# Minibinder variants against 7,8-dihydroneopterin aldolase

The target was 7,8-dihydroneopterin aldolase from Lacticaseibacillus.

Target sequence: MTVVIKLNSAKFHAHIGVYPEERTIGQDIAISAEITLKLTDLAILKADELANTISYGEVYKIIAHEVSLSQDKLLETLGVRIVEALQARFADKFSSLTLSIKKIALPINGIVDNAEVCITI

Starting binder sequence: SAEVDARIRRIADYLQELVSKGRENSPPAARYINQLKIIVKLIRENLAKDPKVNPEARSNLLIWLLKLGRKYADLLLASQ

Computed backbone of the complex, before any changes:
Amino acid sequence: MTVVIKLNSAKFHAHIGVYPEERTIGQDIAISAEITLKLTDLAILKADELANTISYGEVYKIIAHEVSLSQDKLLETLGVRIVEALQARFADKFSSLTLSIKKIALPINGIVDNAEVCITI
Amino acid sequence: SAEVDARIRRIADYLQELVSKGRENSPPAARYINQLKIIVKLIRENLAKDPKVNPEARSNLLIWLLKLGRKYADLLLASQ
Repeated sequence: MTVVIKLNSAKFHAHIGVYPEERTIGQDIAISAEITLKLTDLAILKADELANTISYGEVYKIIAHEVSLSQDKLLETLGVRIVEALQARFADKFSSLTLSIKKIALPINGIVDNAEVCITI
Repeated sequence: SAEVDARIRRIADYLQELVSKGRENSPPAARYINQLKIIVKLIRENLAKDPKVNPEARSNLLIWLLKLGRKYADLLLASQ
């Protein structure tokens, strides 16, 4: 049995994109994180202690901080910054981390729901 | 093409009209109006660029701005 903490489709206004206009005006992006807890025994969670889990509120704050600083061209670049910040904070508490960043309004001539970058470590 | 550009210009004019008539009756409505003002400005600036210089980038950016314009127009109208 595994325990997964999920932050689903957190919305941010991000100044990200290859075109300077994207970075000037910004656009909505959606960020999700899935974190598999590193647990030796599920009974540890019955102690009801924050030290035994990862706070999704704290995950959100870390993501929001990195988004607020971003003037990146690539979703991949922002994603790597977020993953590195989460690793720095929680490295010994998780066995797997997946981060998803979705960009909805694409500067392409086509009908596509979104472009998504996923990073798994 | 000039015909496509003329159509995009008419859309920008419509978005400007929404900006002029919009009521800043809530913090979200004020934000939608401000975003639309910027979008209209950027559409007009990109239409003024030489269509022969970087035509793919020009087209992709106009498409993106029209998508954002549609989004904020819908949000503004729903907030009124």

Every structure and binding outcome described here was predicted by computation, and none was measured.

## Trial 1: K67V/K71H

K67V/K71H, in binder helix 3, was predicted to weaken binding relative to the starting design. K67 had hydrogen-bonded to the backbone of target L106, and K71 had formed a salt bridge with target D28. A valine side chain cannot donate that hydrogen bond, and histidine is mostly uncharged. The variant could not be placed reliably, however, and neither mutation could be blamed alone.

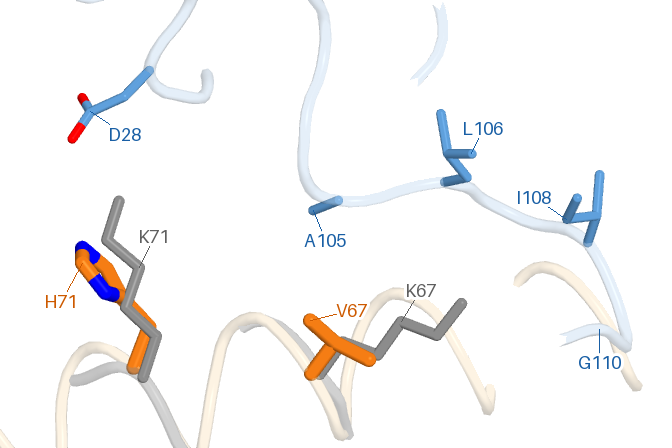
K67V/K71H near target D28, A105 and L106, with old side chains in gray, new ones in orange and target residues in blue. These views use one predicted model apiece and draw its polar contacts as dashes; the text counts only contacts that most of the models share.

## Trial 2: N46Q/W64F

With N46Q/W64F, computed binding went down. N46, in helix 2, had only grazed target E21. W64, in helix 3, had nestled against target E21, E22, I25, Q27, A105 and P107, hydrogen-bonding to Q27 and the A105 backbone. Phenylalanine is smaller and lacks the indole NH, a plausible cause, although the pair gave no dependable complex to inspect.

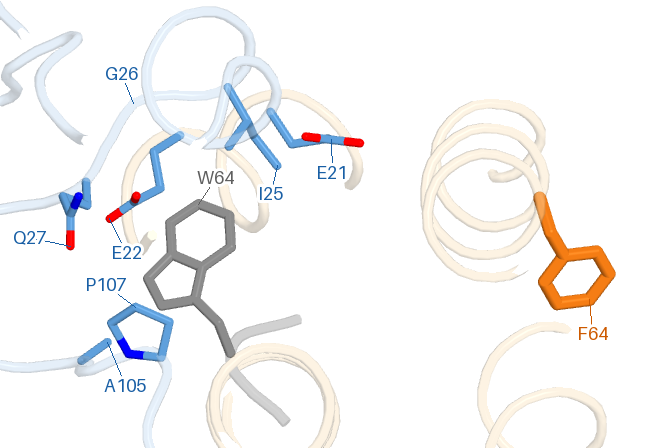
W64F superimposed on the earlier pose, among target E21, I25, Q27, A105 and P107.

## Trial 3: Y72V

Y72V was predicted to be deleterious. This helix 3 tyrosine had made only marginal contact with target H13, yet with valine the binding mode became uncertain. The contacts did not explain the result.

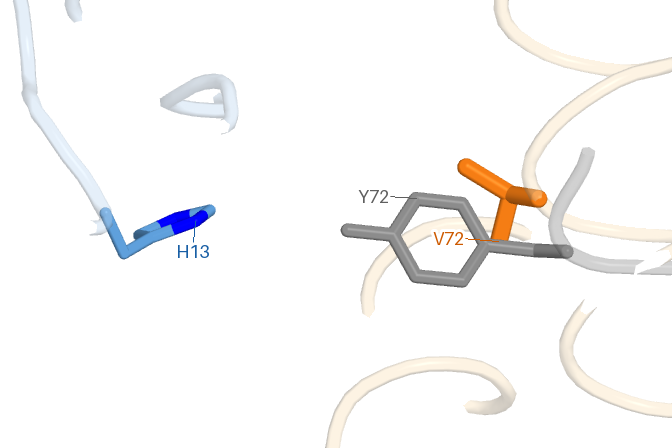
Y72V beside target H13.

## Trial 4: Q35Y/A57L

Q35Y/A57L left computed binding about the same and was not kept. In helix 2, Q35 had brushed target H13 and I25, whereas tyrosine rested against H13. In helix 3, leucine met target Y19 as A57 had. The larger side chains apparently fitted, with no net benefit.

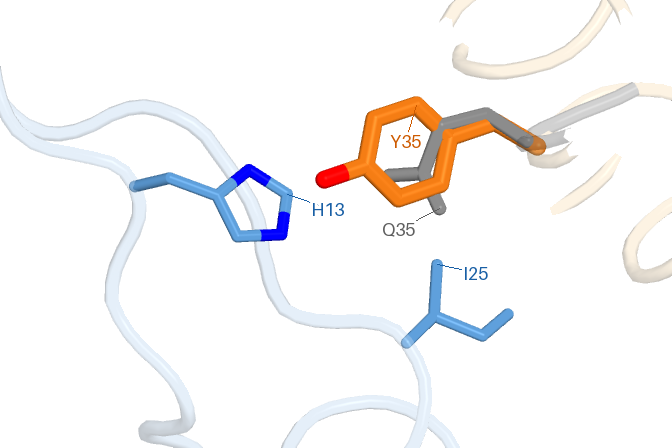
Q35Y with target H13 and I25.

## Trial 5: N60H/Y72L

Computed binding fell with N60H/Y72L. N60, in helix 3, had lain against target loop residues Y19 and P107, and Y72 had skimmed target H13. The variant's placement was unreliable. Histidine may have crowded the loops, but replacing Y72 alone had already been unfavorable.

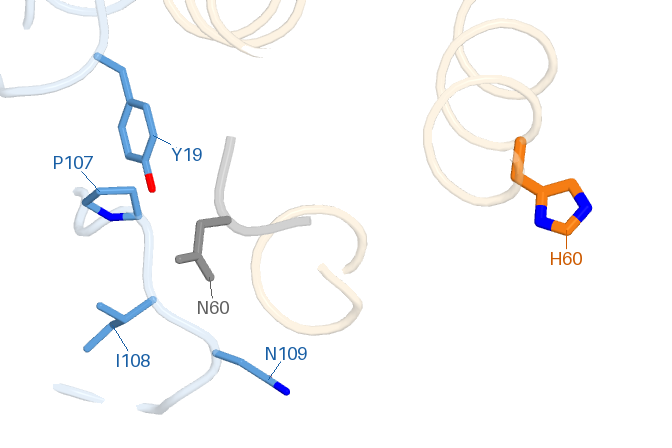
N60H overlaid on the earlier pose, near target Y19, P107, I108 and N109.

## Trial 6: L42D/W64Y

L42D/W64Y was predicted to weaken binding. L42, in helix 2, had leaned on target E21 and I25, so aspartate would exchange nonpolar contact for a negative charge near a glutamate. Tyrosine would reproduce neither the shape nor the donor geometry of W64. Either could have mattered, and no trustworthy pose emerged.

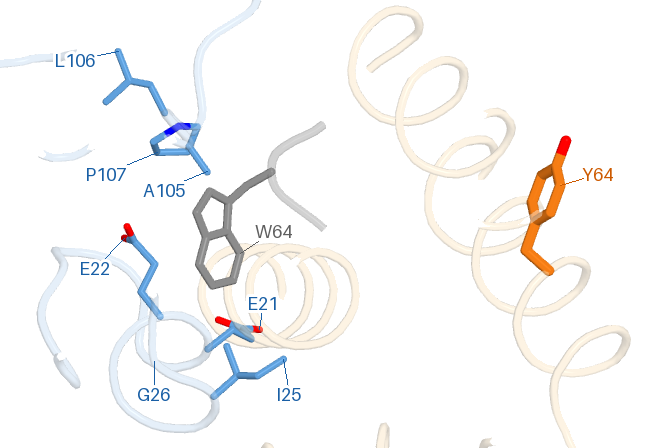
W64Y mapped onto the earlier pose, with target E21, E22, I25, A105 and P107.

## Trial 7: W64H

W64H alone lowered computed binding and left the binder without a well-defined position. Histidine retains a ring NH but covers much less surface, suggesting that the full indole was needed to reach from the target's E21–I25 helix to its A105–P107 loop.

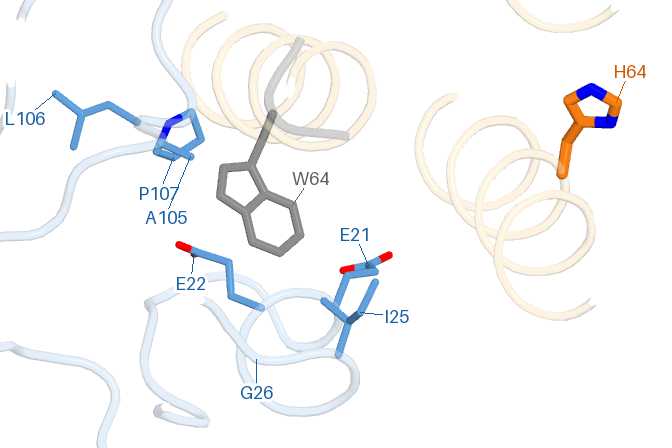
W64H superimposed on the earlier pose, beside target E21, I25, A105 and P107.

## Trial 8: I38E/A57I

The I38E/A57I pair was predicted to be deleterious. I38, in helix 2, had contacted target I25, and A57 had contacted target Y19; the new contacts were too uncertain to read. A carboxylate against a nonpolar side chain may have been costly, as may a β-branched residue at binder position 57.

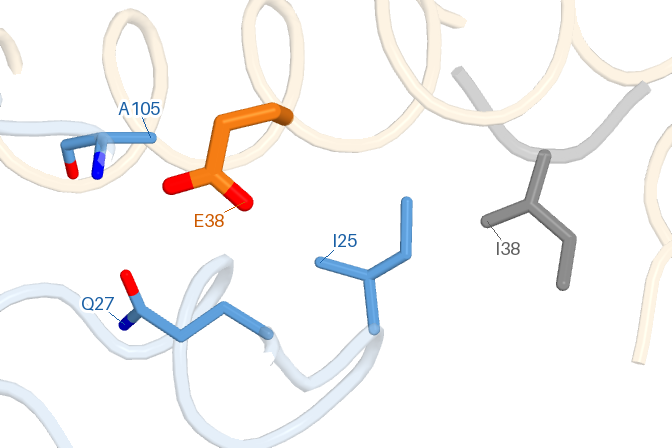
I38E overlaid on the earlier pose, with target I25, Q27 and A105.

## Trial 9: K71G

K71G was predicted to be neutral, so the starting sequence remained the best design so far. Glycine made no persistent target contact, the salt bridge to target D28 disappeared, and binder L42 lost contact with target E21. The bridge thus seemed dispensable here, which cast suspicion on K67V in trial 1 without proving it responsible.

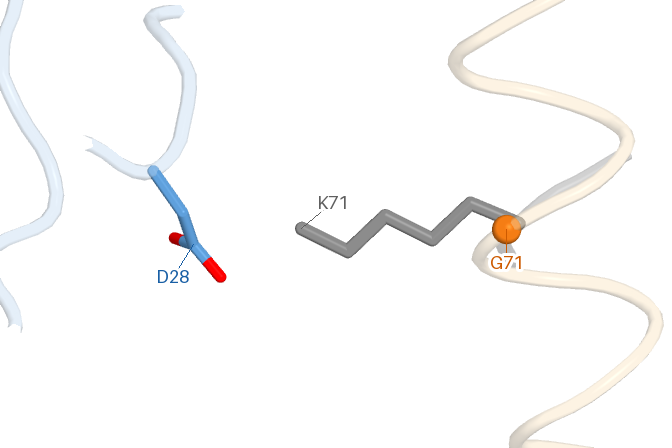
K71G next to target D28.

## Trial 10: A57P/L68Q

With A57P/L68Q, computed binding went up sharply, and this became the best design so far. Both positions lie in helix 3. Proline touched target Y19 more lightly than alanine had, while Q68, like the leucine, only skirted target I25, G26 and A105.

Elsewhere, binder N46 gained a hydrogen bond to target E21, binder K67 settled against target A105, and binder I38 eased away from target I25. The helices may have seated differently, but the mutated residues' own contacts did not explain the gain, and neither could be credited separately.

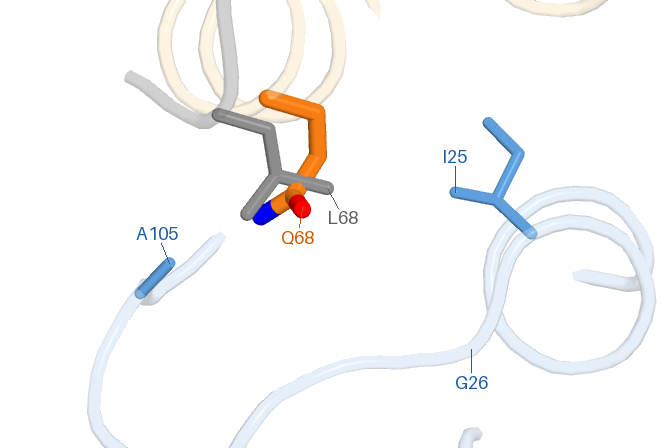
L68Q near target I25, G26 and A105.

## Trial 11: L61V

L61V, added to A57P/L68Q, was predicted to strengthen binding and was carried forward. Valine kept this helix 3 position against target Y19 and E21. Binder N60 gained packing and a hydrogen bond with target Y19, and binder L65 came against target E21. The shorter side chain perhaps let its neighbors approach more closely.

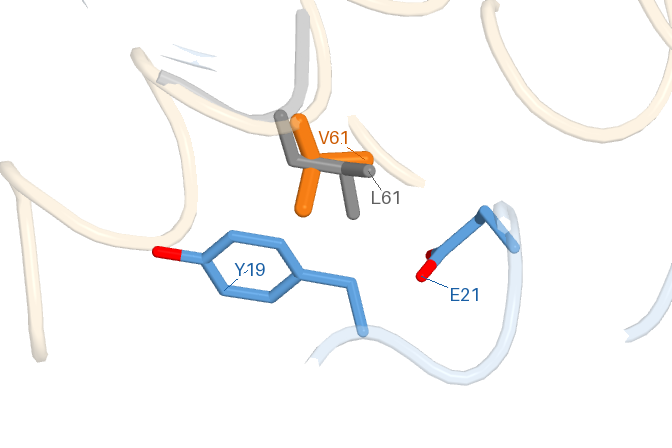
L61V with target Y19 and E21.

## Trial 12: I38Q

On the A57P/L61V/L68Q background, I38Q made little difference to computed binding and was not retained. Isoleucine had been only loosely in touch with target T24 and I25. Glutamine lay more fully against I25, and binder W64 reached target G26, but these added contacts brought no evident advantage.

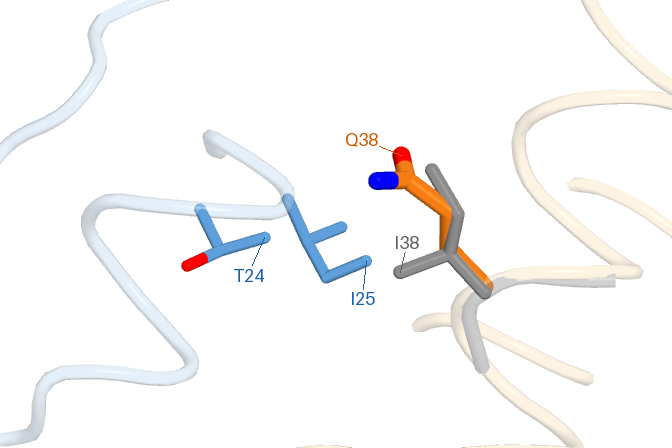
I38Q beside target T24 and I25.

## Trial 13: V61I

V61I was predicted to be neutral, and valine stayed. Isoleucine likewise sat against target Y19 and E21, while binder N60 lost its hydrogen bond and packing with Y19. Those N60 contacts were therefore unlikely to be the whole explanation for trial 11. The β-branching shared by valine and isoleucine may have mattered more than size.

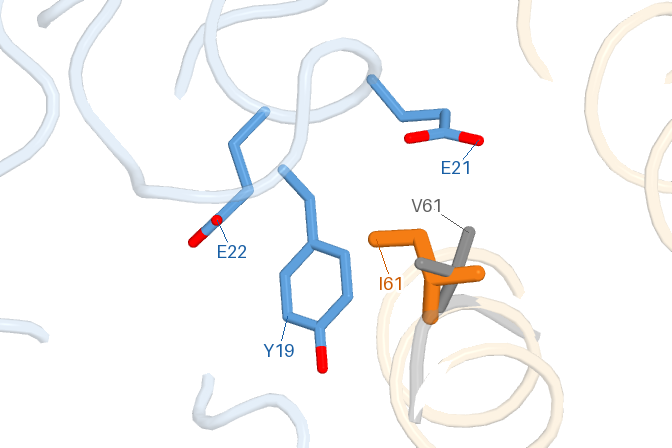
V61I near target Y19, E21 and E22.

## Trial 14: L65S

Computed binding dropped steeply with L65S. The helix 3 leucine had rested on target E21, whereas serine made no lasting contact. A small polar residue probably could not cover the glutamate's aliphatic stem, and it may also have loosened the binder's own helical packing.

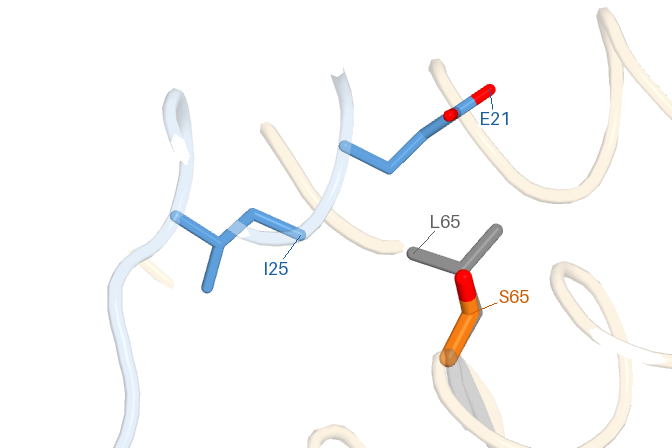
L65S with target E21 and I25.

## Trial 15: L42K

L42K was predicted to be strongly deleterious. Leucine's contacts with target E21 and I25 vanished, lysine found no stable partner, and the binder shifted. In helix 2, Q35 lost its hydrogen bond to the backbone of target I25, and binder I39 lost its packing on the same residue. Despite the nearby acid, position 42 appeared to need a nonpolar side chain, consistent with the L42D-containing pair.

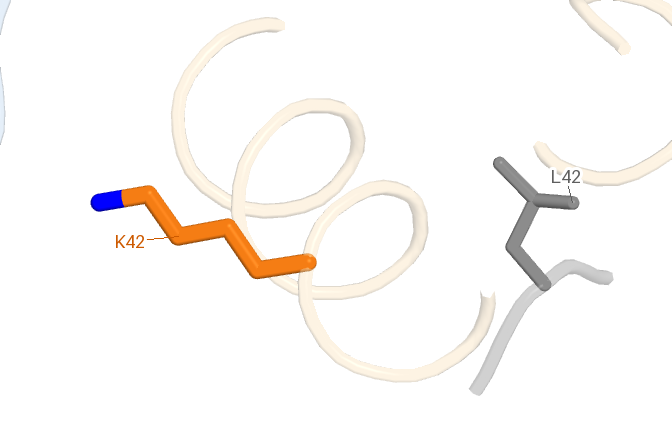
L42K with the old binder superimposed on the new pose and no target residue near enough to draw.

## Trial 16: K71E/Y72F

K71E/Y72F was predicted to weaken binding greatly. The salt bridge with target D28 gave way to like charges in close proximity, and phenylalanine did not maintain the tyrosine's faint contact with target H13. Since glycine had been tolerated at 71 in the starting design, repulsion was a likelier cause than the missing bridge. Y72F could also have contributed.

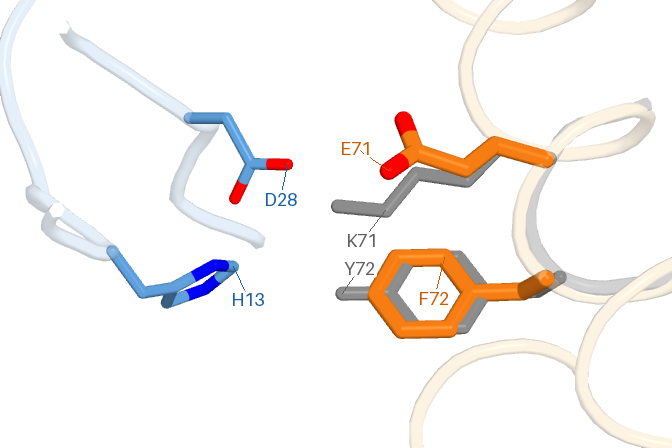
K71E/Y72F near target H13 and D28.

## Trial 17: Q35M/W64I

Q35M/W64I sent computed binding far down, and no convincing complex was obtained. Methionine could not replace the hydrogen bond from Q35 to the backbone of target I25. Isoleucine lacked both the broad ring of W64 and its ability to hydrogen-bond to target Q27 and A105. The W64H result implicated position 64, though the two effects were not separated.

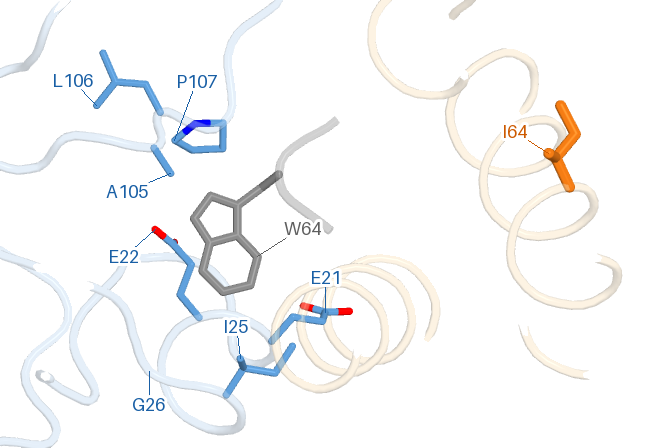
W64I mapped onto the earlier pose, among target E21, E22, I25, A105 and P107.

## Trial 18: W64L/K67M

W64L/K67M was predicted to be highly deleterious. Leucine retained only target E22 and P107 from the tryptophan's partners, with no hydrogen bonds. Methionine lay against target A105 and L106 but gave up the lysine's hydrogen bond to the L106 backbone. Binder Q68 gained packing on target I25, while binder L65 left target E21. Nonpolar contact apparently could not make up for the lost ring and polar bonds.

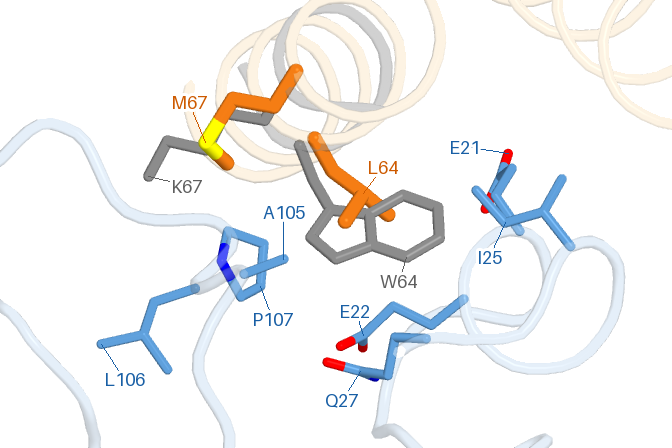
W64L/K67M with target E21, E22, Q27, A105, L106 and P107.

## The final design and what the target wants

The best design overall was A57P/L61V/L68Q, from trial 11, with a confidently modelled interface and much stronger predicted binding than the start.

Final binder sequence: SAEVDARIRRIADYLQELVSKGRENSPPAARYINQLKIIVKLIRENLAKDPKVNPEPRSNVLIWLLKQGRKYADLLLASQ

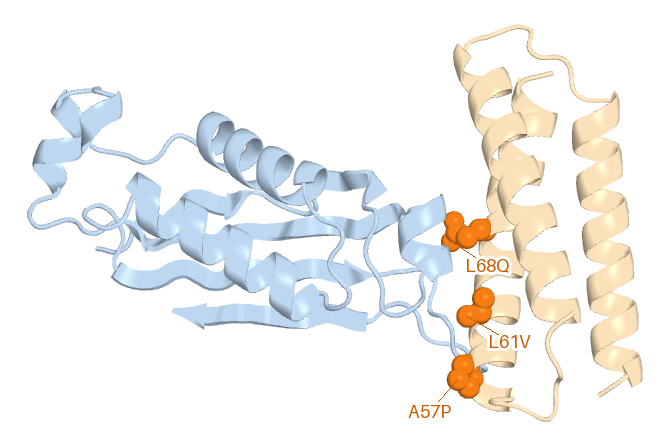
The whole final complex, with the target in pale blue, the binder in pale orange and the A57P/L61V/L68Q side chains as orange spheres.

The predictions favored an interface centered on binder W64, bridging the target's E21–I25 helix and A105–P107 loop. Around it they favored leucines at binder positions 42 and 65 against target E21, valine or isoleucine at 61 against target Y19 and E21, and binder P57 and Q68 as a pair.

In the final model, binder Q35 and K67 hydrogen-bonded to the target backbone, and binder N46 and N60 to target E21 and Y19, respectively. These were mutated only in pairs, so their individual worth remained uncertain. Binder I39, on target I25, and binder I63, on target I108 and N109, added packing but were never varied.

The predictions argued against smaller replacements for binder W64, charge at 42, serine at 65, replacing Y72 and, probably, an acid at 71 facing target D28. They tolerated glutamine at 38 and, in the starting design, glycine at 71. Overall, they favored well-fitted nonpolar side chains around the tryptophan over charge pairing with the target's acids.